Scientist: The target is a lipocalin-like protein from Spirosoma: MKQYLSLVVATLFVISACKTNAPVPETDLTLGLTGVYPLTSYQSGAVVRPLPDGAYSMKFTTSRLDNTHLSAVLTVTETPGSFDVATYTFELTRGSTADSLVNVSVQGTPVGSMSARTMDVTVQWDGRTRRVKAAR

The starting nanobody, numbered sequentially: EVQLVESGGGVVQPGGSLRLSCAASGSISDDYYMAWYRQAPGKQRELVALISSGGRTKSADSVKGRFTISRVNAKDTVYLQMNSLRPEDTALYYCYMFEFDDFGFTHYWGQGTLVTVSS

Predicted structure:
């Protein structure tokens, strides 16, 4: 006679316990990373195209939320108008020190990297995943 | 190649309503948005409202709460429902489509449909 025991793993997420006194890094990872990053390429599927394309352009505008988080607003500009396509919270972690890259995650998923001059991220909006690059 | 066919313009009294429609036909990629622009005499063309292929919408502040852009599921037809119309809404209204495909970014404009708001 086989007995099946239902193993119910009650995962308790005790936020306070998971966030004990580990210090937040004193280094502000957002330094030099705020402002406007004009996009230089747009990839959807296998096709990569440079930006701007005539009057069509895109940019990220970033602003500081705390030492490890940026608000990043993605904007399309098409004369005579512009609109925000998406807003992300970029979660920053240390990257390679040789080129000052910072790793970027969105909602816990790695999406790419950025520096004071560059950005290379794979993000989603309108149900489609796209890789975009920026330089300033 | 995409063609945009507009309809629904006309003359209406202040406070009235109109519904514009724009049908997009032809070979359309999955990566696009459609919009309504308007141009009053002597003014620059301005964005009124837009809708992405995923259904995301934005509207200009001047029409917020009065105009609603929408799309019929599984069709590339967009509508602009215009309520509480004012004389300053008088303009030529253009359907616009922007898409990304294997050949780059392509812009399509309709011919425009006239909306006149007067008593």
């Amino acid at each position: 006679m086989k007995q099946y025991l239902s193993l119910v793993v009650a995962t308790l997420f005790v936020i306070s316990a998971c966030k004990t006194n580990a210090p937040v890094p004193e280094t502000d990872l957002t330094l030099g990373l705020t402002g406007v990053y004009p996009l230089t390429s747009y990839q959807s599927g296998a096709v990569v195209r440079p930006l701007p394309d005539g009057a069509y352009s895109m940019k990220f505008t970033t602003s500081r939320l705390d030492n490890t988080h940026l608000s990043a607003v993605l904007t399309v500009t098409e004369t005579p108008g512009s609109f925000d396509v998406a807003t992300y919270t970029f979660e920053l972690t240390r990257g390679s020190t040789a080129d000052s890259l910072v790793n970027v995650s969105v909602q816990g998923t790695p999406v790419g990297s950025m520096s004071a001059r560059t950005m290379d991220v794979t993000v989603q909006w309108d149900g489609r995943t796209r890789r975009v690059k920026a330089a300033r | 190649e995409v063609q945009l066919v507009e309809s629904g313009g006309g003359v209406v009294q202040p406070g009235g309503s109109l519904r514009l429609s724009c049908a997009a036909s032809g070979s359309i990629s999955d990566d696009y948005y459609m919009a309504w622009y308007r141009q009053a005499p002597g003014k620059q063309r301005e964005l009124v409202a837009l809708i992405s292929s995923g259904g995301r919408t934005k509207s200009a502040d001047s029409v917020k709460g009065r105009f609603t852009i929408s799309r019929v599921n599984a069709k590339d037809t967009v509508y602009l429902q215009m309520n509480s119309l004012r004389p300053e809404d008088t303009a030529l209204y253009y359907c616009y489509m922007f898409e990304f495909d294997d050949f780059g970014f392509t812009h399509y404009w309709g011919q425009g449909t006239l909306v006149t708001v007067s008593s």

Colleague: Structures and outcomes here are all computed predictions, with nothing measured in a lab.

Scientist: How is binding affected by Gly104→Pro in the binder's CDR3?

Colleague: It isn't, really, in the prediction. Glycine only grazes the target's Arg49, and proline makes no lasting contact, so little seems at stake. The starting design remains our template, the best so far.

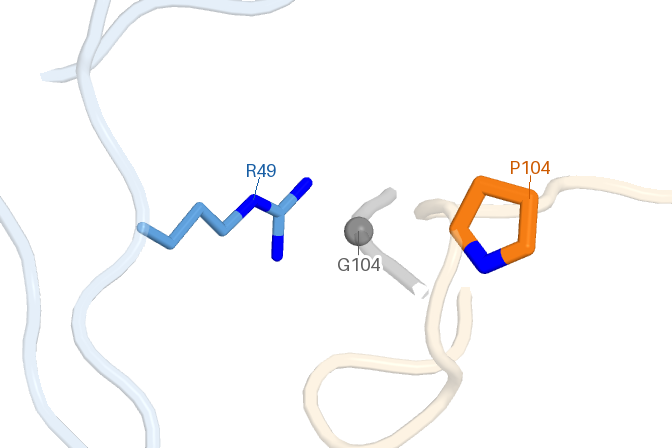
Gly104→Pro near Arg49, with the old side chain gray, the new one orange and target residues blue. Only one of the repeated predictions is pictured each time, with dashes for its possible hydrogen bonds; a bond that most other predictions lack is treated as absent in the text.

Scientist: Would a candidate with Tyr33→Val in CDR1 and Thr106→Ser in CDR3 be preferred over the template?

Colleague: Yes, it's predicted to bind better and becomes the template. Valine keeps tyrosine's contact with the target's Phe83, while neither residue at 106 holds a contact. The binder shifts, bringing its Phe98 against the target's Val76 and Phe83, and its Lys58 into a salt bridge with Asp84. The smaller valine may allow this, though the mutations aren't separated.

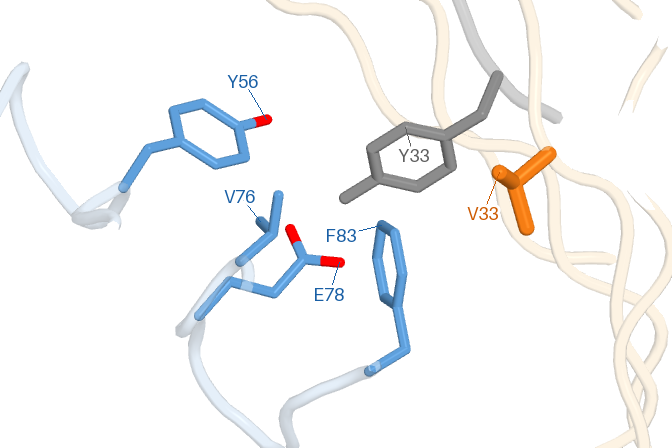
Tyr33→Val with the target's Tyr56, Val76, Glu78 and Phe83.

Scientist: With Asp101→Pro in CDR3, does the binder become less sticky?

Colleague: No, the model makes it stickier, and we keep the proline. Both residues merely brush the target's Arg49, so contacts don't explain the gain. Proline may stiffen the loop in a useful shape.

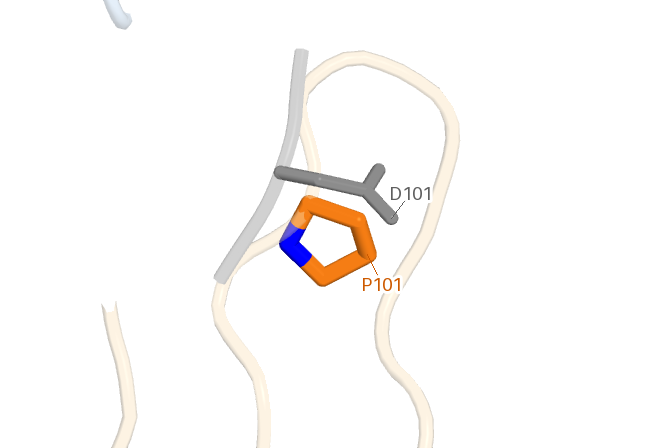
Asp101→Pro, with no target residue close enough to draw.

Scientist: Is it true that Ser52→Glu in CDR2 would leave binding unaffected?

Colleague: No, predicted binding drops sharply, so the template stands. Serine hydrogen-bonds to the target's Asp126, whereas with glutamate the model finds no reliable placement for the binder. A longer, negative side chain probably crowds and repels that aspartate.

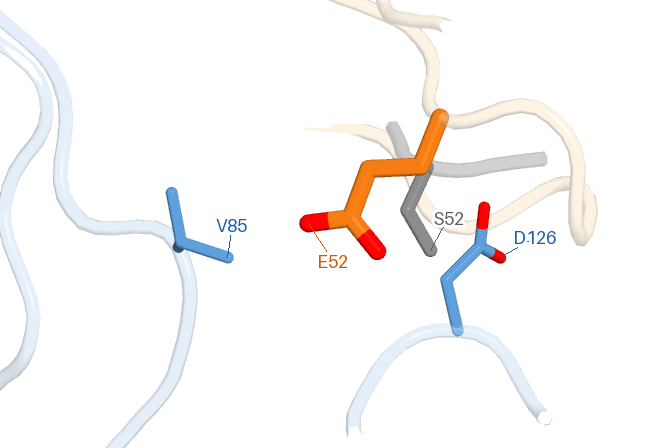
Ser52→Glu with the target's Val85 and Asp126.

Scientist: Would Phe103→Glu in CDR3 likely compromise the binder's hold?

Colleague: Unlikely; the hold is expected to tighten, making this the new template. Both residues hydrogen-bond to the target's Arg49 through their backbone. Glutamate might suit the nearby positive charge, but no salt bridge appears, so shedding an apparently idle ring could matter instead.

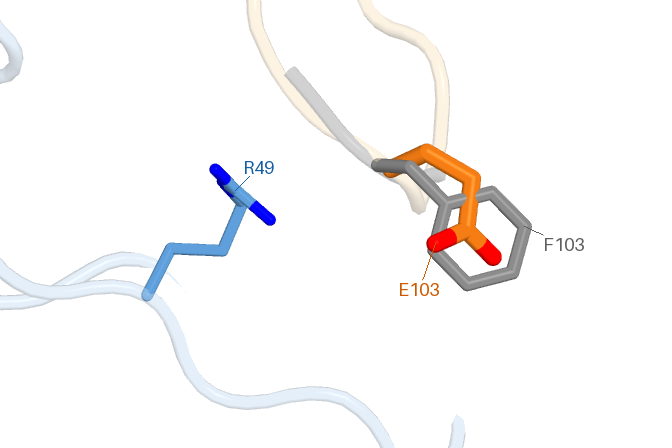
Phe103→Glu beside the target's Arg49.

Scientist: Is binding better after Asp30→Glu in CDR1 with Phe105→His in CDR3, or not?

Colleague: It's predicted to be far worse, and we keep neither. Glutamate preserves aspartate's salt bridge with the target's Arg128. Phenylalanine rests against the target's Tyr42, Leu51 and Tyr56, and the more polar histidine loses that grip. I suspect the lost hydrophobic packing, though both mutations came together.

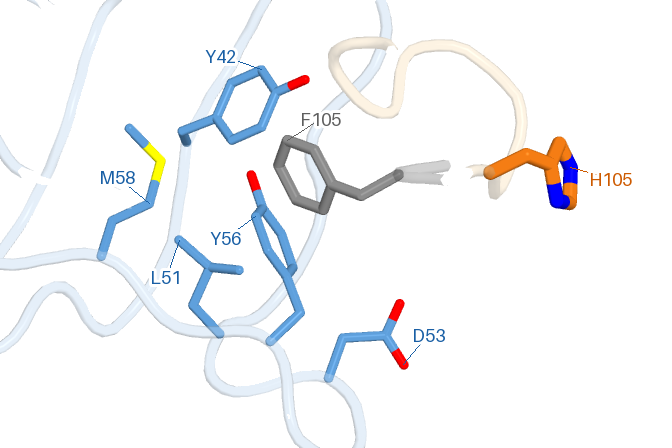
Phe105→His with the target's Tyr42, Leu51, Asp53, Tyr56 and Met58.

Scientist: What do Asp31→Thr in CDR1 and Gly104→Arg in CDR3 do to binding?

Colleague: They weaken it greatly in the prediction, leaving the template in place. Asp31 forms salt bridges with the target's Arg128 and Arg130, while Gly104 skims Arg49 and Asp53. The candidate has no dependable docked structure. Neutral threonine cannot replace those bridges, and the new arginine might repel Arg49; either could be responsible.

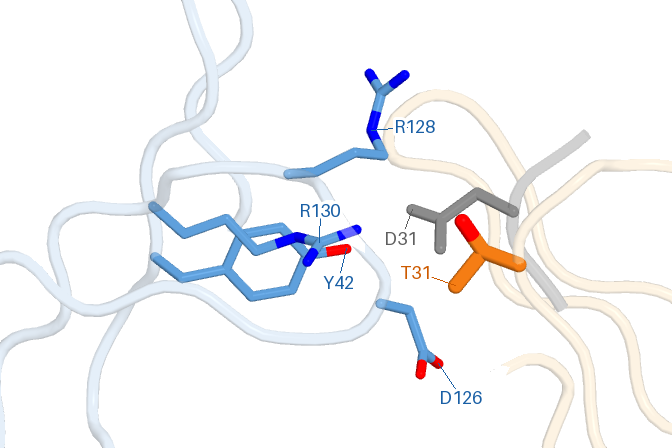
Asp31→Thr with the target's Tyr42, Asp126, Arg128 and Arg130.

Scientist: Would Asp31→Tyr with Phe98→Tyr in CDR3 be preferred for engaging the target?

Colleague: No, the template is predicted to bind far better and stays. The model cannot settle how this candidate sits. Position 31 again loses its charge. Phe98 nestles against the target's Tyr56, Val76 and Phe83, where an added hydroxyl may be costly to bury. I can't divide the blame.

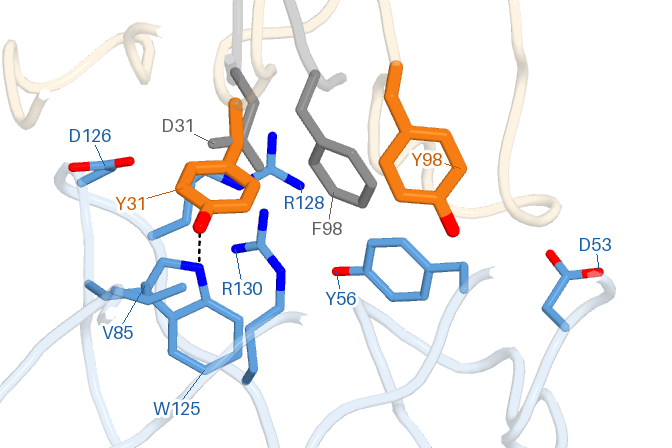
Asp31→Tyr and Phe98→Tyr, with target residues including Tyr56, Arg128 and Arg130.

Scientist: With Lys58→Tyr in CDR2 and Phe100→Leu in CDR3, does the binder become less sticky?

Colleague: Yes, much less by prediction, so both are dropped. Lys58 pairs with the target's Asp84, and Phe100 lies against its Val76, Phe83, Val85 and Trp125. The candidate's placement is too uncertain to read contacts from. Tyrosine gives up the charge, and leucine may underfill that hydrophobic patch.

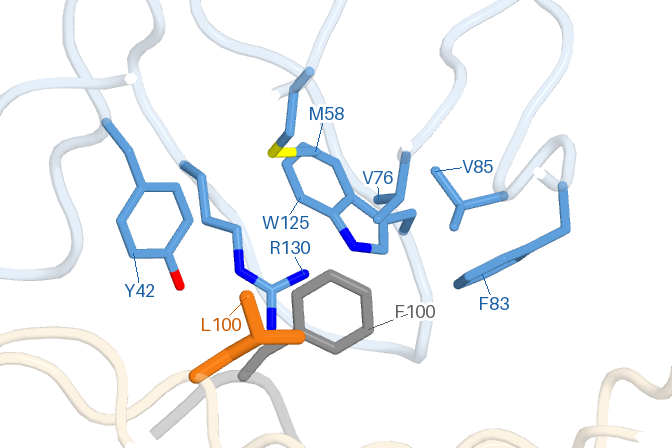
Phe100→Leu, with target residues including Val76, Phe83, Val85 and Trp125.

Scientist: Would Phe105→Trp and His107→Ser, both in CDR3, leave binding unaffected?

Colleague: No, computed binding rises, and both enter the template. Tryptophan keeps the contacts with the target's Tyr42, Leu51 and Tyr56 and also reaches Asp53 and Met58. Serine gives up histidine's packing but retains the hydrogen bonds to the target's Tyr56 and Glu78. The broader ring plausibly fills the patch better, although serine may contribute.

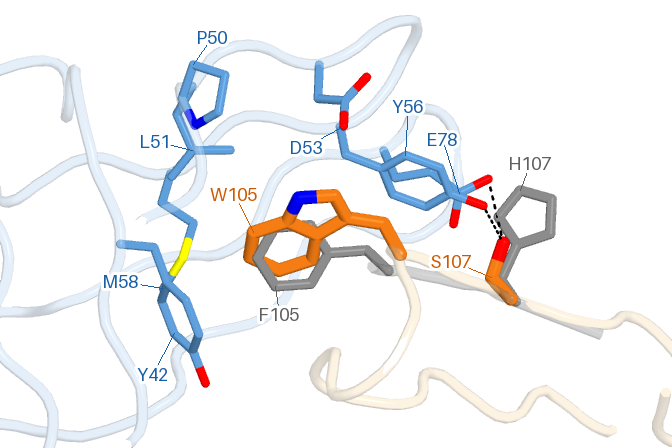
Phe105→Trp and His107→Ser, with target residues including Tyr42, Leu51, Tyr56, Met58 and Glu78.

Scientist: Are Asp102→Pro and Glu103→Pro in CDR3 likely to loosen the hold?

Colleague: Unlikely; the modelled hold tightens, and this candidate becomes the template. Position 102 trades a backbone hydrogen bond to the target's Arg49 for contact with Val47, while 103 keeps its backbone bond to Arg49. The binder's Asp31 loses its bridge to Arg128, yet a stiffer loop may compensate. Evidently 103 doesn't need a negative charge here.

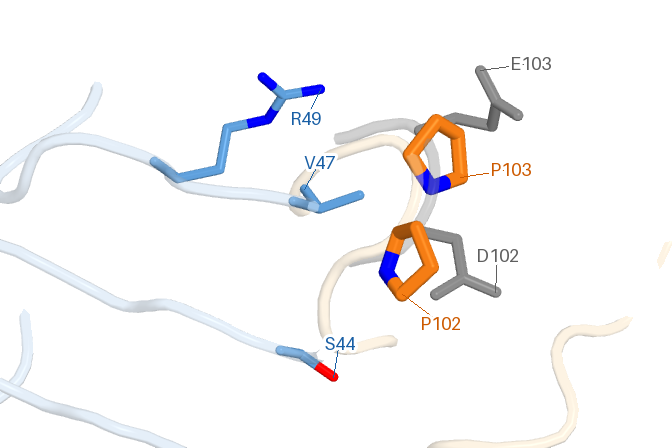
Asp102→Pro and Glu103→Pro with the target's Ser44, Val47 and Arg49.

Scientist: Is binding better after Gly54→Lys in CDR2 and Gly104→Gln in CDR3?

Colleague: Not better; it's predicted to be about the same, so the template stays. Lysine leans on the target's Asp126, which glycine only grazed, but forms no salt bridge. Glutamine loses glycine's faint touch on Arg49. Elsewhere, the binder's Asp31 regains its bridge to Arg128 while Pro103 loses its bond to Arg49, perhaps evening things out.

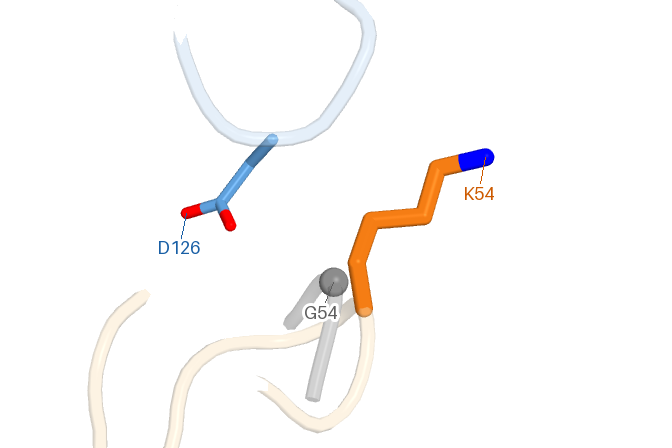
Gly54→Lys beside the target's Asp126.

Scientist: How is binding affected by Asp30→Glu together with Tyr96→Asn in CDR3?

Colleague: Very negatively, the model says, and neither is kept. No trustworthy complex emerges. Tyr96 hydrogen-bonds to the target's Glu78 and the backbone of Gly81, and lies against Gly81 and Phe83. Asparagine probably lacks the reach and surface for that. Glu30 preserved Asp30's bridge to the target's Arg128 earlier, but both candidates carrying it fare badly, so I can't clear it.

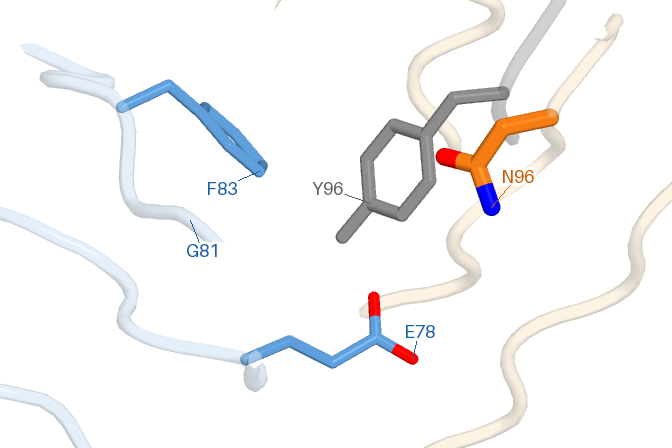
Tyr96→Asn with the target's Glu78, Gly81 and Phe83.

Scientist: Would Arg56→Asn in CDR2 with Pro101→Gly be preferred over the template?

Colleague: No, the template is expected to bind better and remains. The binder's Arg56 bonds to the backbone of the target's Val85 and forms a salt bridge with Asp126; asparagine offers just a hydrogen bond to Asp126. Pro101 now rests on the target's Tyr42 and Arg49, whereas glycine hardly reaches Arg49 and may loosen the loop.

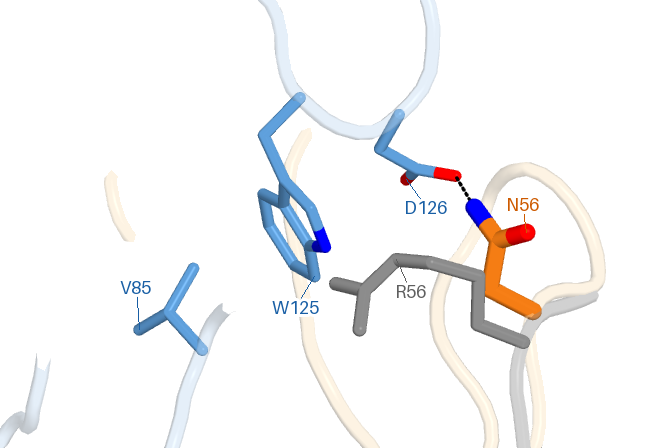
Arg56→Asn with the target's Val85, Trp125 and Asp126.

Scientist: With Arg56→Ile and Lys58→Asn in CDR2, does the binder become less sticky?

Colleague: No, it's about equally sticky in the prediction, so the template is unchanged. Both side chains' salt bridges vanish. Asparagine finds no lasting partner, but isoleucine settles against the target's Trp125 and Asp126, perhaps compensating. These charges seem replaceable, which casts more suspicion on Leu100 and Gly101 in the earlier candidates.

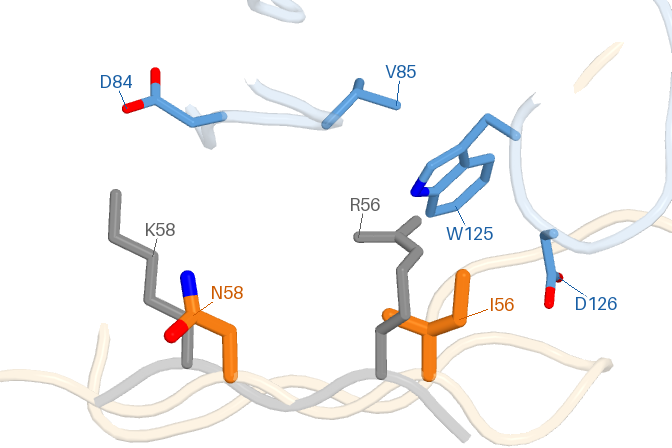
Arg56→Ile and Lys58→Asn with the target's Asp84, Val85, Trp125 and Asp126.

Scientist: Which design is best overall?

Colleague: The current template, predicted to bind far better than the start, with a confidently modelled interface. It carries Tyr33→Val, Asp101→Pro, Asp102→Pro, Phe103→Pro, Phe105→Trp, Thr106→Ser and His107→Ser: EVQLVESGGGVVQPGGSLRLSCAASGSISDDYVMAWYRQAPGKQRELVALISSGGRTKSADSVKGRFTISRVNAKDTVYLQMNSLRPEDTALYYCYMFEFPPPGWSSYWGQGTLVTVSS

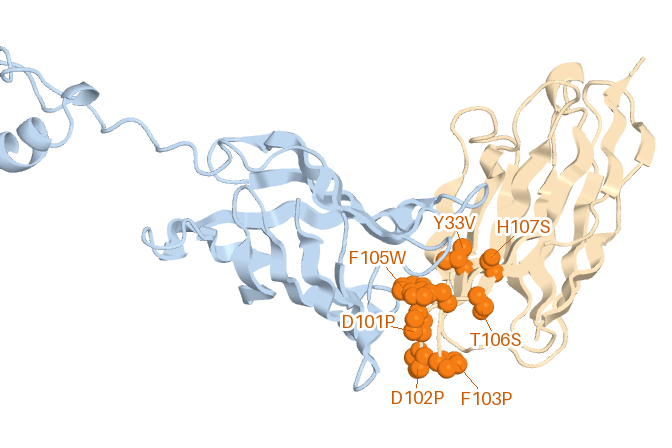
The final complex, with the target pale blue, the binder pale orange and side chains that differ from the start as orange spheres.

Scientist: So what does this target want from a binder?

Colleague: The predictions favor an aromatic CDR3: the binder's Phe98 and Phe100 against the target surface around Val76 and Phe83, Trp105 against Tyr42, Leu51, Tyr56 and Met58, and Tyr96 bonding to Glu78 and Gly81. They also favor binder prolines at 101 to 103, valine at 33, aspartates at 30 and 31 facing the target's Arg128 and Arg130, and serines at 52 and 107 for hydrogen bonds. Binder positions 54, 56, 58 and 104 tolerate some changes.

They argue most directly against glutamate at 52, beside the target's Asp126. With less certainty, since those mutations came in pairs, they disfavor removing the binder's charge at 31, putting glycine at 101, or making its interface aromatics smaller or more polar.